Tuning a minibinder against a DUF302 domain-containing protein

The target is a DUF302 domain-containing protein from Betaproteobacteria: MVSTHLFGAPHGASRFFIVLLSLLCLSSASFAEDSVVVKVGNSDFRTAHDGLIEAIESEGLVVGSILPFRDMLARTAVGDGTIPYGEAEIVQFCSAVLAAELVREDPVQLTLCPLSIALYTIKGKSSEIRLAYRSSGNATAGRLRAESLLQRIVLRAAELARLRW

The starting design is a 69-residue minibinder: QQQRIQQMLFEIEQAARRIIRRNRGNRNGEVYQIARRALRLIREYRRSGGSSDYLRRRIMFLARLLRRM

The site combines an acidic helical stretch of the target (D50, E54, E57) with a hydrophobic patch at its C-terminus (L160, L163, W165). From binder helix 2, E30 and R37 form salt bridges to the target. Along binder helix 3, Y54, R57 and R58 face the acidic helix, R64, L65 and R68 meet the hydrophobic patch, and F61 lies between the two regions. All structures and binding outcomes here are computational estimates, and none has been measured.

Each variant is made from the running best, initially the starting design, and compared with it. Residues belong to the binder unless marked as the target's.

1. R37D ranks far worse. R37 lies against target E57 and forms salt bridges with target E54 and E57, whereas the variant cannot be placed reliably on the target. Aspartate is short and negative, so it probably replaces attraction to these glutamates with repulsion. The change is dropped.

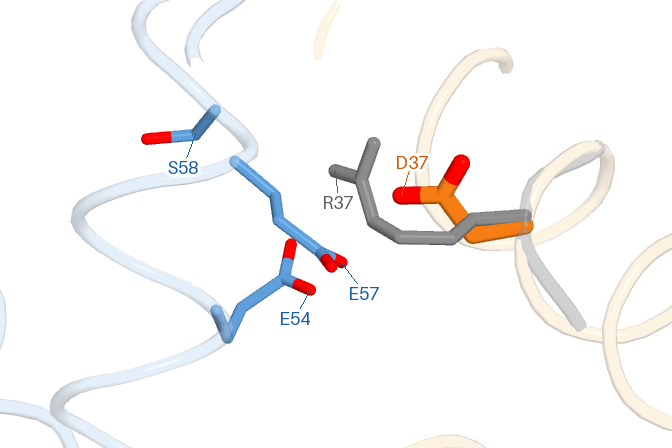
R37D is overlaid on the earlier design's pose near target E54, E57 and S58, with the old side chain gray, the new one orange and target residues blue. These views use one predicted model apiece and draw its polar contacts as dashes; only those that persist from model to model count as bonds in the text.

2. With I34T+F61L, predicted binding is weaker. I34 only grazes target E54, and threonine makes no lasting contact. F61 rests against target D50, G51 and W165, while leucine keeps only D50. The smaller side chain may fill this space less well, though the two changes are not separated. New contacts from R37 to target S58 and from R64 to target R164 do not compensate, and neither change is kept.

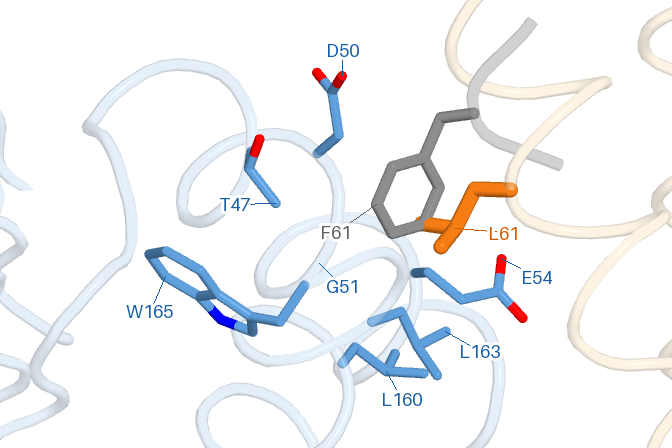
F61L is shown among target residues including D50, G51 and W165.

3. R58L+F61L is a far poorer predicted binder. R58 normally leans on target I53 and pairs with target E57, and leucine cannot supply that charge. No dependable binding mode emerges. Since F61L still allowed one in variant 2, suspicion falls on the loss of R58. The starting design stays.

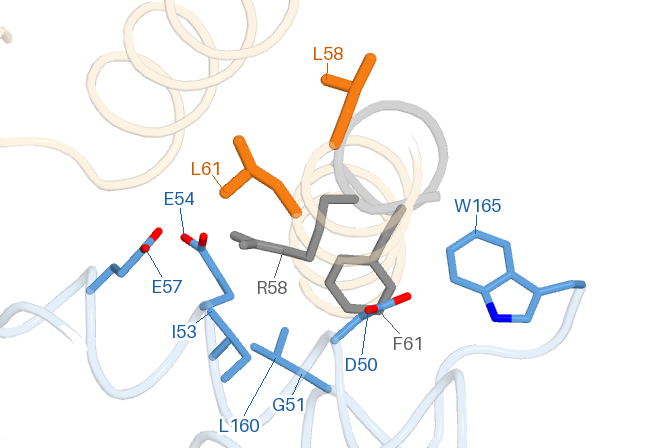
R58L+F61L is overlaid on the earlier pose near target D50, I53, E57 and W165.

4. Predicted affinity falls with E30W. Tryptophan gives up the salt bridge to target R156 and instead lies against target R156 and L160. R37 and R68 also gain hydrogen bonds to the target backbone. The charge pair seems to be worth more than this added contact, so E30 remains.

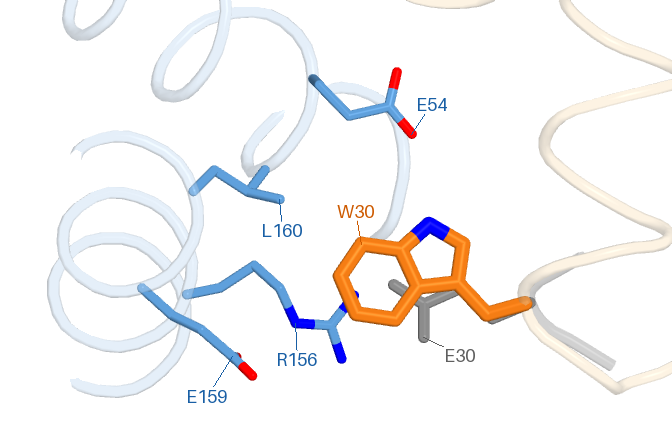
E30W is shown with target E54, R156, E159 and L160.

5. R37Y sends computed binding sharply down. The variant has no well-defined position on the target. Tyrosine is large and can donate a hydrogen bond, but it cannot replace the salt bridges to target E54 and E57. Together with R37D, this suggests a need for positive charge, and R37 is retained.

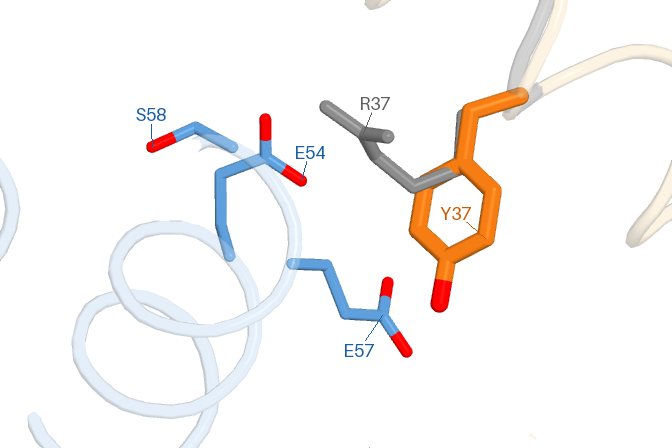
R37Y is overlaid on the earlier pose beside target E54, E57 and S58.

6. I34L+R58M ranks much worse. I34 has only a glancing contact with target E54, while R58 engages target I53 and E57. Methionine mimics arginine's flexible stem without its charged tip, which may be why no reliable complex is predicted, although I34L could contribute. Both changes are discarded.

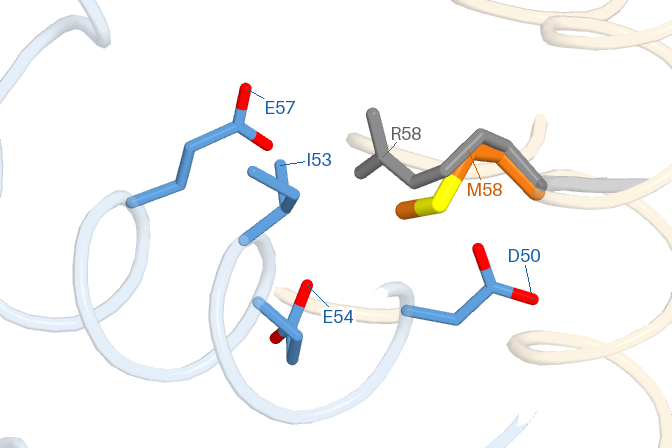
R58M is overlaid on the earlier pose near target D50, I53, E54 and E57.

7. With R57H+R64F, predicted binding is stronger. R57 pairs with target D50 but also brings its positive charge close to target R46. Histidine hydrogen-bonds to target D50 and nestles against target R46 and W165, plausibly easing that repulsion. F64 keeps the old contact with target W165 and adds target L163. Nearby, D53 gains a salt bridge to target R46, and M60 meets target W165. Both changes enter the running best.

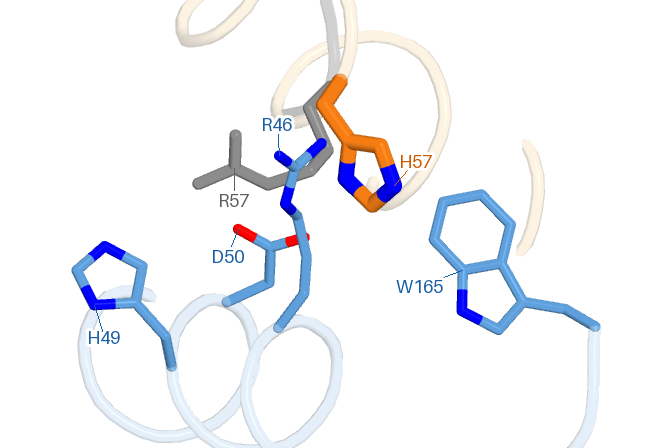
R57H is shown with target R46, H49, D50 and W165.

8. Predicted affinity falls steeply with R58N+L62V+L65V. L62 only brushes target E54, and L65 lightly touches target E54, L160 and L163, so R58 has the most substantial contacts at stake. The variant's placement is uncertain, and this combination alone cannot show which change is responsible. None is kept.

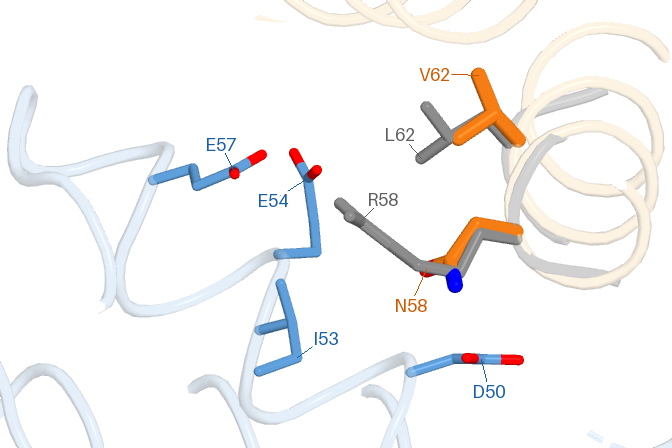
R58N+L62V is overlaid on the earlier pose near target D50, I53, E54 and E57.

9. F64N leaves computed binding about the same. Asparagine still touches target W165 but loses target L163, and the bridge from D53 to target R46 disappears. Neither lost contact therefore looks essential. This hints that the gain in variant 7 owes more to H57, or to removing R64, than to the phenyl ring. F64 stays in the running best.

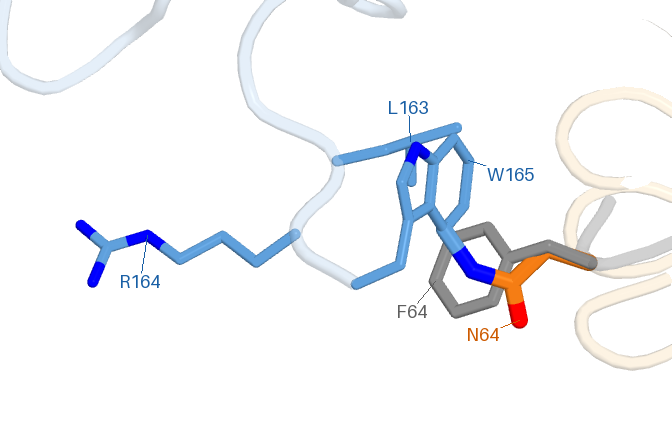
F64N is shown with target L163, R164 and W165.

10. R58N alone is a much poorer predicted binder. As in variant 8, no convincing complex forms, so the valines are not needed to explain that result. Short, neutral asparagine probably lacks both the reach to cover target I53 and the charge to complement target E57. R58 is retained.

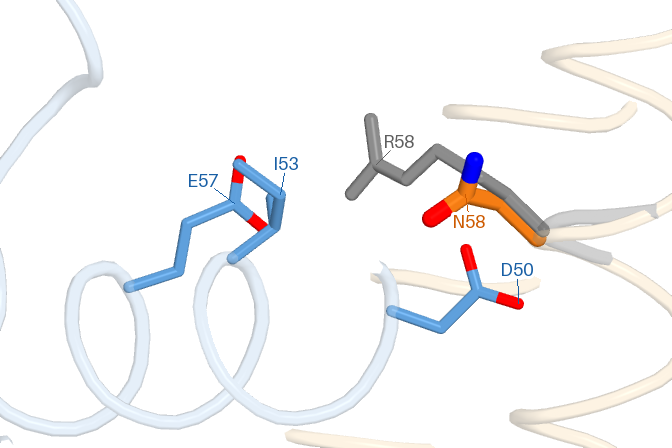
R58N is overlaid on the earlier pose beside target D50, I53 and E57.

11. F61Y ranks far worse. In the running best, F61 fits against target D50, G51, L163 and W165, but with tyrosine the binder has no settled placement. Glycine's lack of a side chain lets a ring approach the helix closely, and such a snug spot may leave no room or partner for an added hydroxyl. F61 stays.

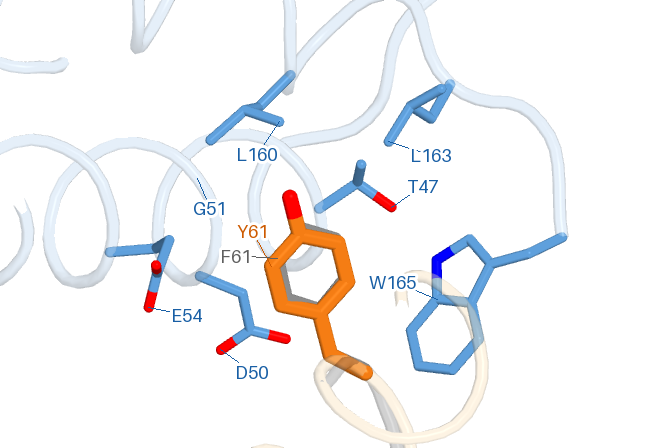
F61Y is overlaid on the earlier pose near target D50, G51, L163 and W165.

12. Computed binding goes down with E30W+Y54S+F61L. W30 spreads over target A55, S58, R156 and L160 and hydrogen-bonds to target E159, at the cost of the salt bridge to target R156. S54 loses hold of target H49, L61 loses target G51, and a bridge from R40 to target E57 disappears. These losses apparently outweigh the new contacts, including extra packing by R37 and R58. All three changes are dropped.

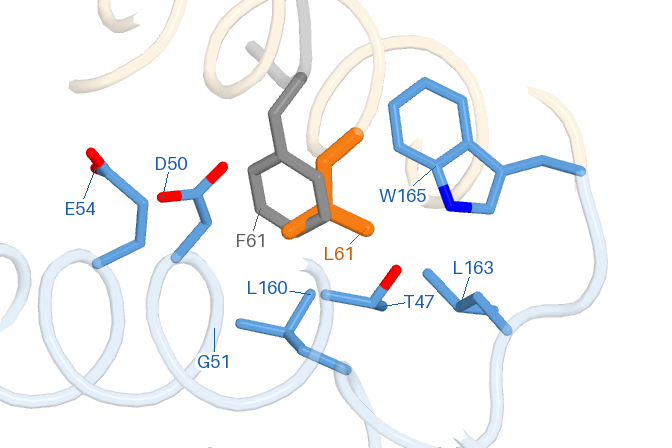
F61L is shown near target D50, G51, L163 and W165.

13. For R58Y+L65I, predicted binding is far weaker. Tyrosine offers bulk near target I53 but no charge for target E57, and the binder again lacks a reliable position. L65I alters only light contacts and is not tested alone, but the result matches every other replacement of R58. The running best is unchanged.

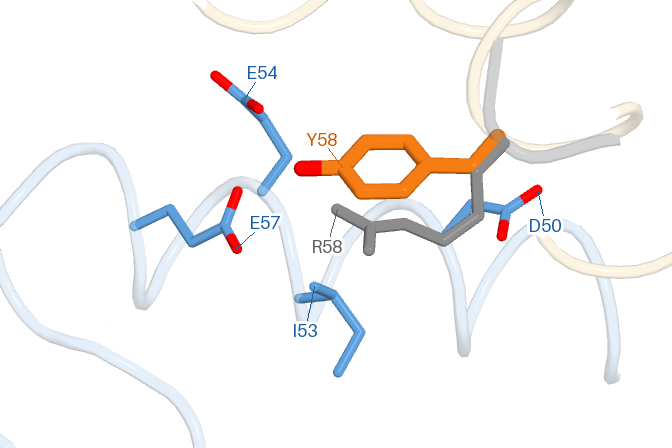
R58Y is overlaid on the earlier pose near target D50, I53, E54 and E57.

14. Predicted affinity rises with L62K. Where leucine hardly reaches target E54, lysine forms salt bridges with target E54 and E57, so a positive charge appears to suit this acidic surface better. R58 also gains a bridge to target D50. The improvement comes despite lost contacts from R40, D53 and R68 to target E57, R46 and L163, respectively. K62 is carried forward.

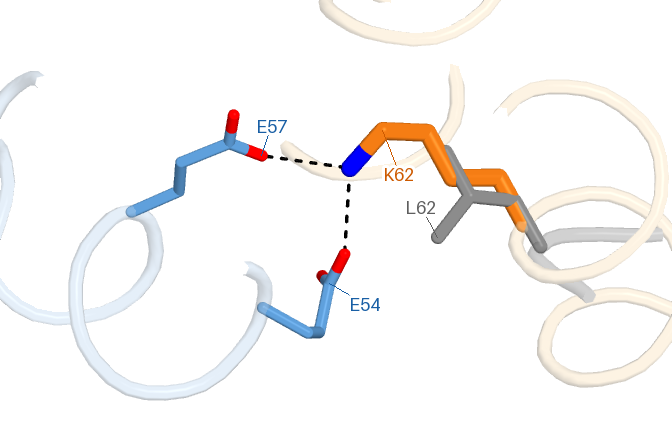
L62K is shown with target E54 and E57.

15. Y54S+R68E ranks much worse. Y54 rests on target H49 and hydrogen-bonds to it, and serine is probably too short to do either. R68 has no persistent contact, but reversing its charge may weaken the general attraction to the acidic site. With no trustworthy complex to inspect, the two effects remain unresolved, and neither change is kept.

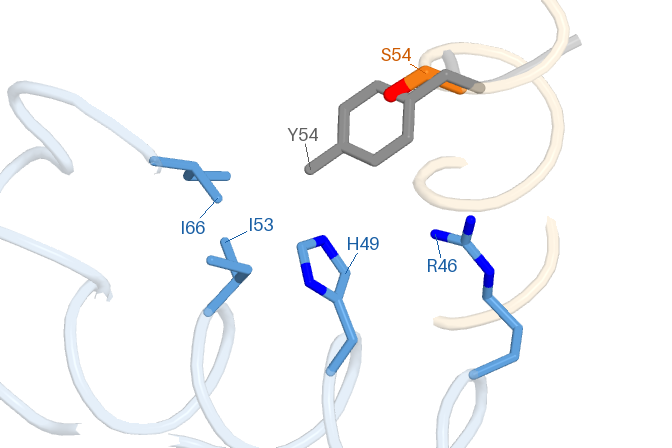
Y54S is overlaid on the earlier pose near target R46, H49 and I53.

16. M60R+F64R+R68E is a poorer predicted binder. R60 loses methionine's contact with target W165. R64 keeps target W165 and hydrogen-bonds to the backbone of target R164, but leaves target L163, which E68 only skims and F61 now touches. Thinner coverage of the hydrophobic patch or the charge reversal at position 68 could be responsible. The changes are set aside.

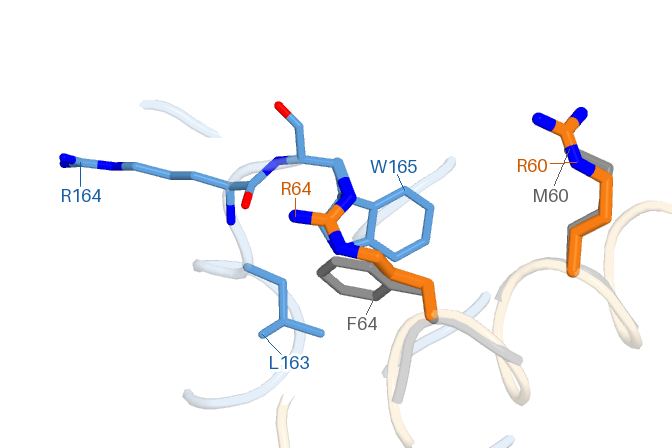
M60R+F64R is shown with target L163, R164 and W165.

17. S48Q ranks about level with the running best. Neither serine nor glutamine holds a target contact from this helix 2 position. The model loses R58's bridge to target D50 and its contact with target I53, for no evident reason and with no clear penalty. S48 stays.

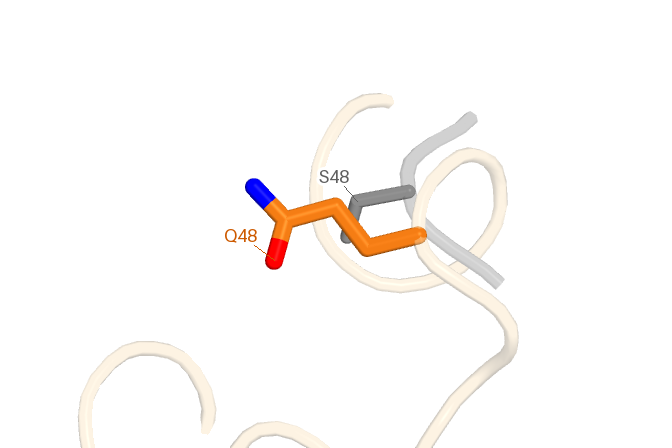
S48Q is shown with no target residue close enough to be drawn.

18. Computed binding goes up with A38N+Y54Q+M60R. Position 38 has no stable target contact before or after. Q54 keeps the hydrogen bond to target H49 without the ring's packing, and R60 here lies against target W165, as methionine did. I34 settles onto target E54 and D53 regains its bridge to target R46, but R58 loses its bridge to target D50 and E30 nears the like-charged target E54. These mixed contacts neither explain the gain clearly nor single out one change. All three are kept.

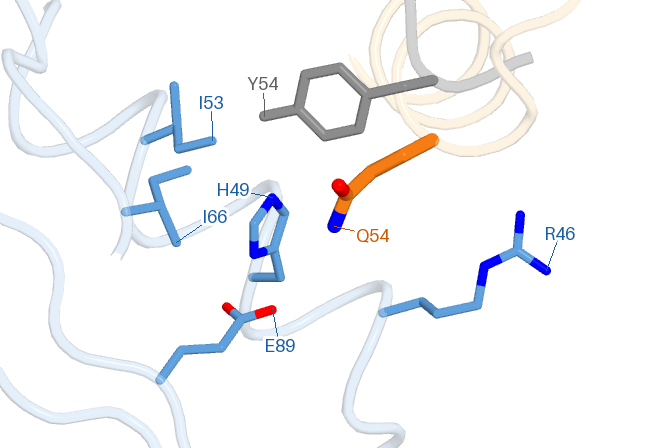
Y54Q is shown near target R46, H49 and I53.

The overall best design carries A38N+Y54Q+R57H+M60R+L62K+R64F and ranks far better than the start, with a confidently predicted interface. Its sequence is: QQQRIQQMLFEIEQAARRIIRRNRGNRNGEVYQIARRNLRLIREYRRSGGSSDQLRHRIRFKAFLLRRM

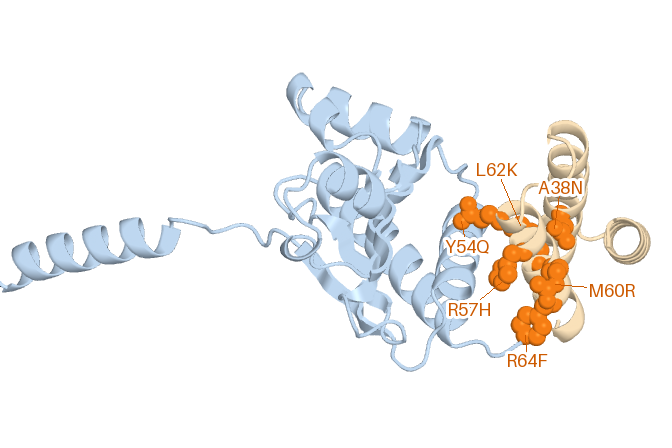
The whole final complex is shown with the target pale blue, the binder pale orange and the side chains that differ from the start as orange spheres.

Against this target, the predictions favor long, positive side chains facing the acidic helix: R37, R58 and K62. Every variant that replaces R37 or R58 ranks far worse. R58 ends up resting against target D50 and I53 without a salt bridge, so its value may lie in shape and general charge more than in one fixed pairing. At position 30, facing target R156, glutamate is preferred to tryptophan.

The predictions also favor phenylalanine at position 61, spanning target G51 and the hydrophobic patch. Tyrosine fares badly there, and every combination containing leucine ranks worse. Position 54 seems to need a side chain long enough to hydrogen-bond to target H49, such as glutamine or tyrosine. Position 57 appears to suit histidine, which can engage target D50 without setting a full positive charge beside target R46. Positions 60 and 64, next to target W165, look more tolerant. The clearest things to avoid are removing the arginines at 37 and 58, altering the ring at 61, and trading a well-placed charge pair for bulk.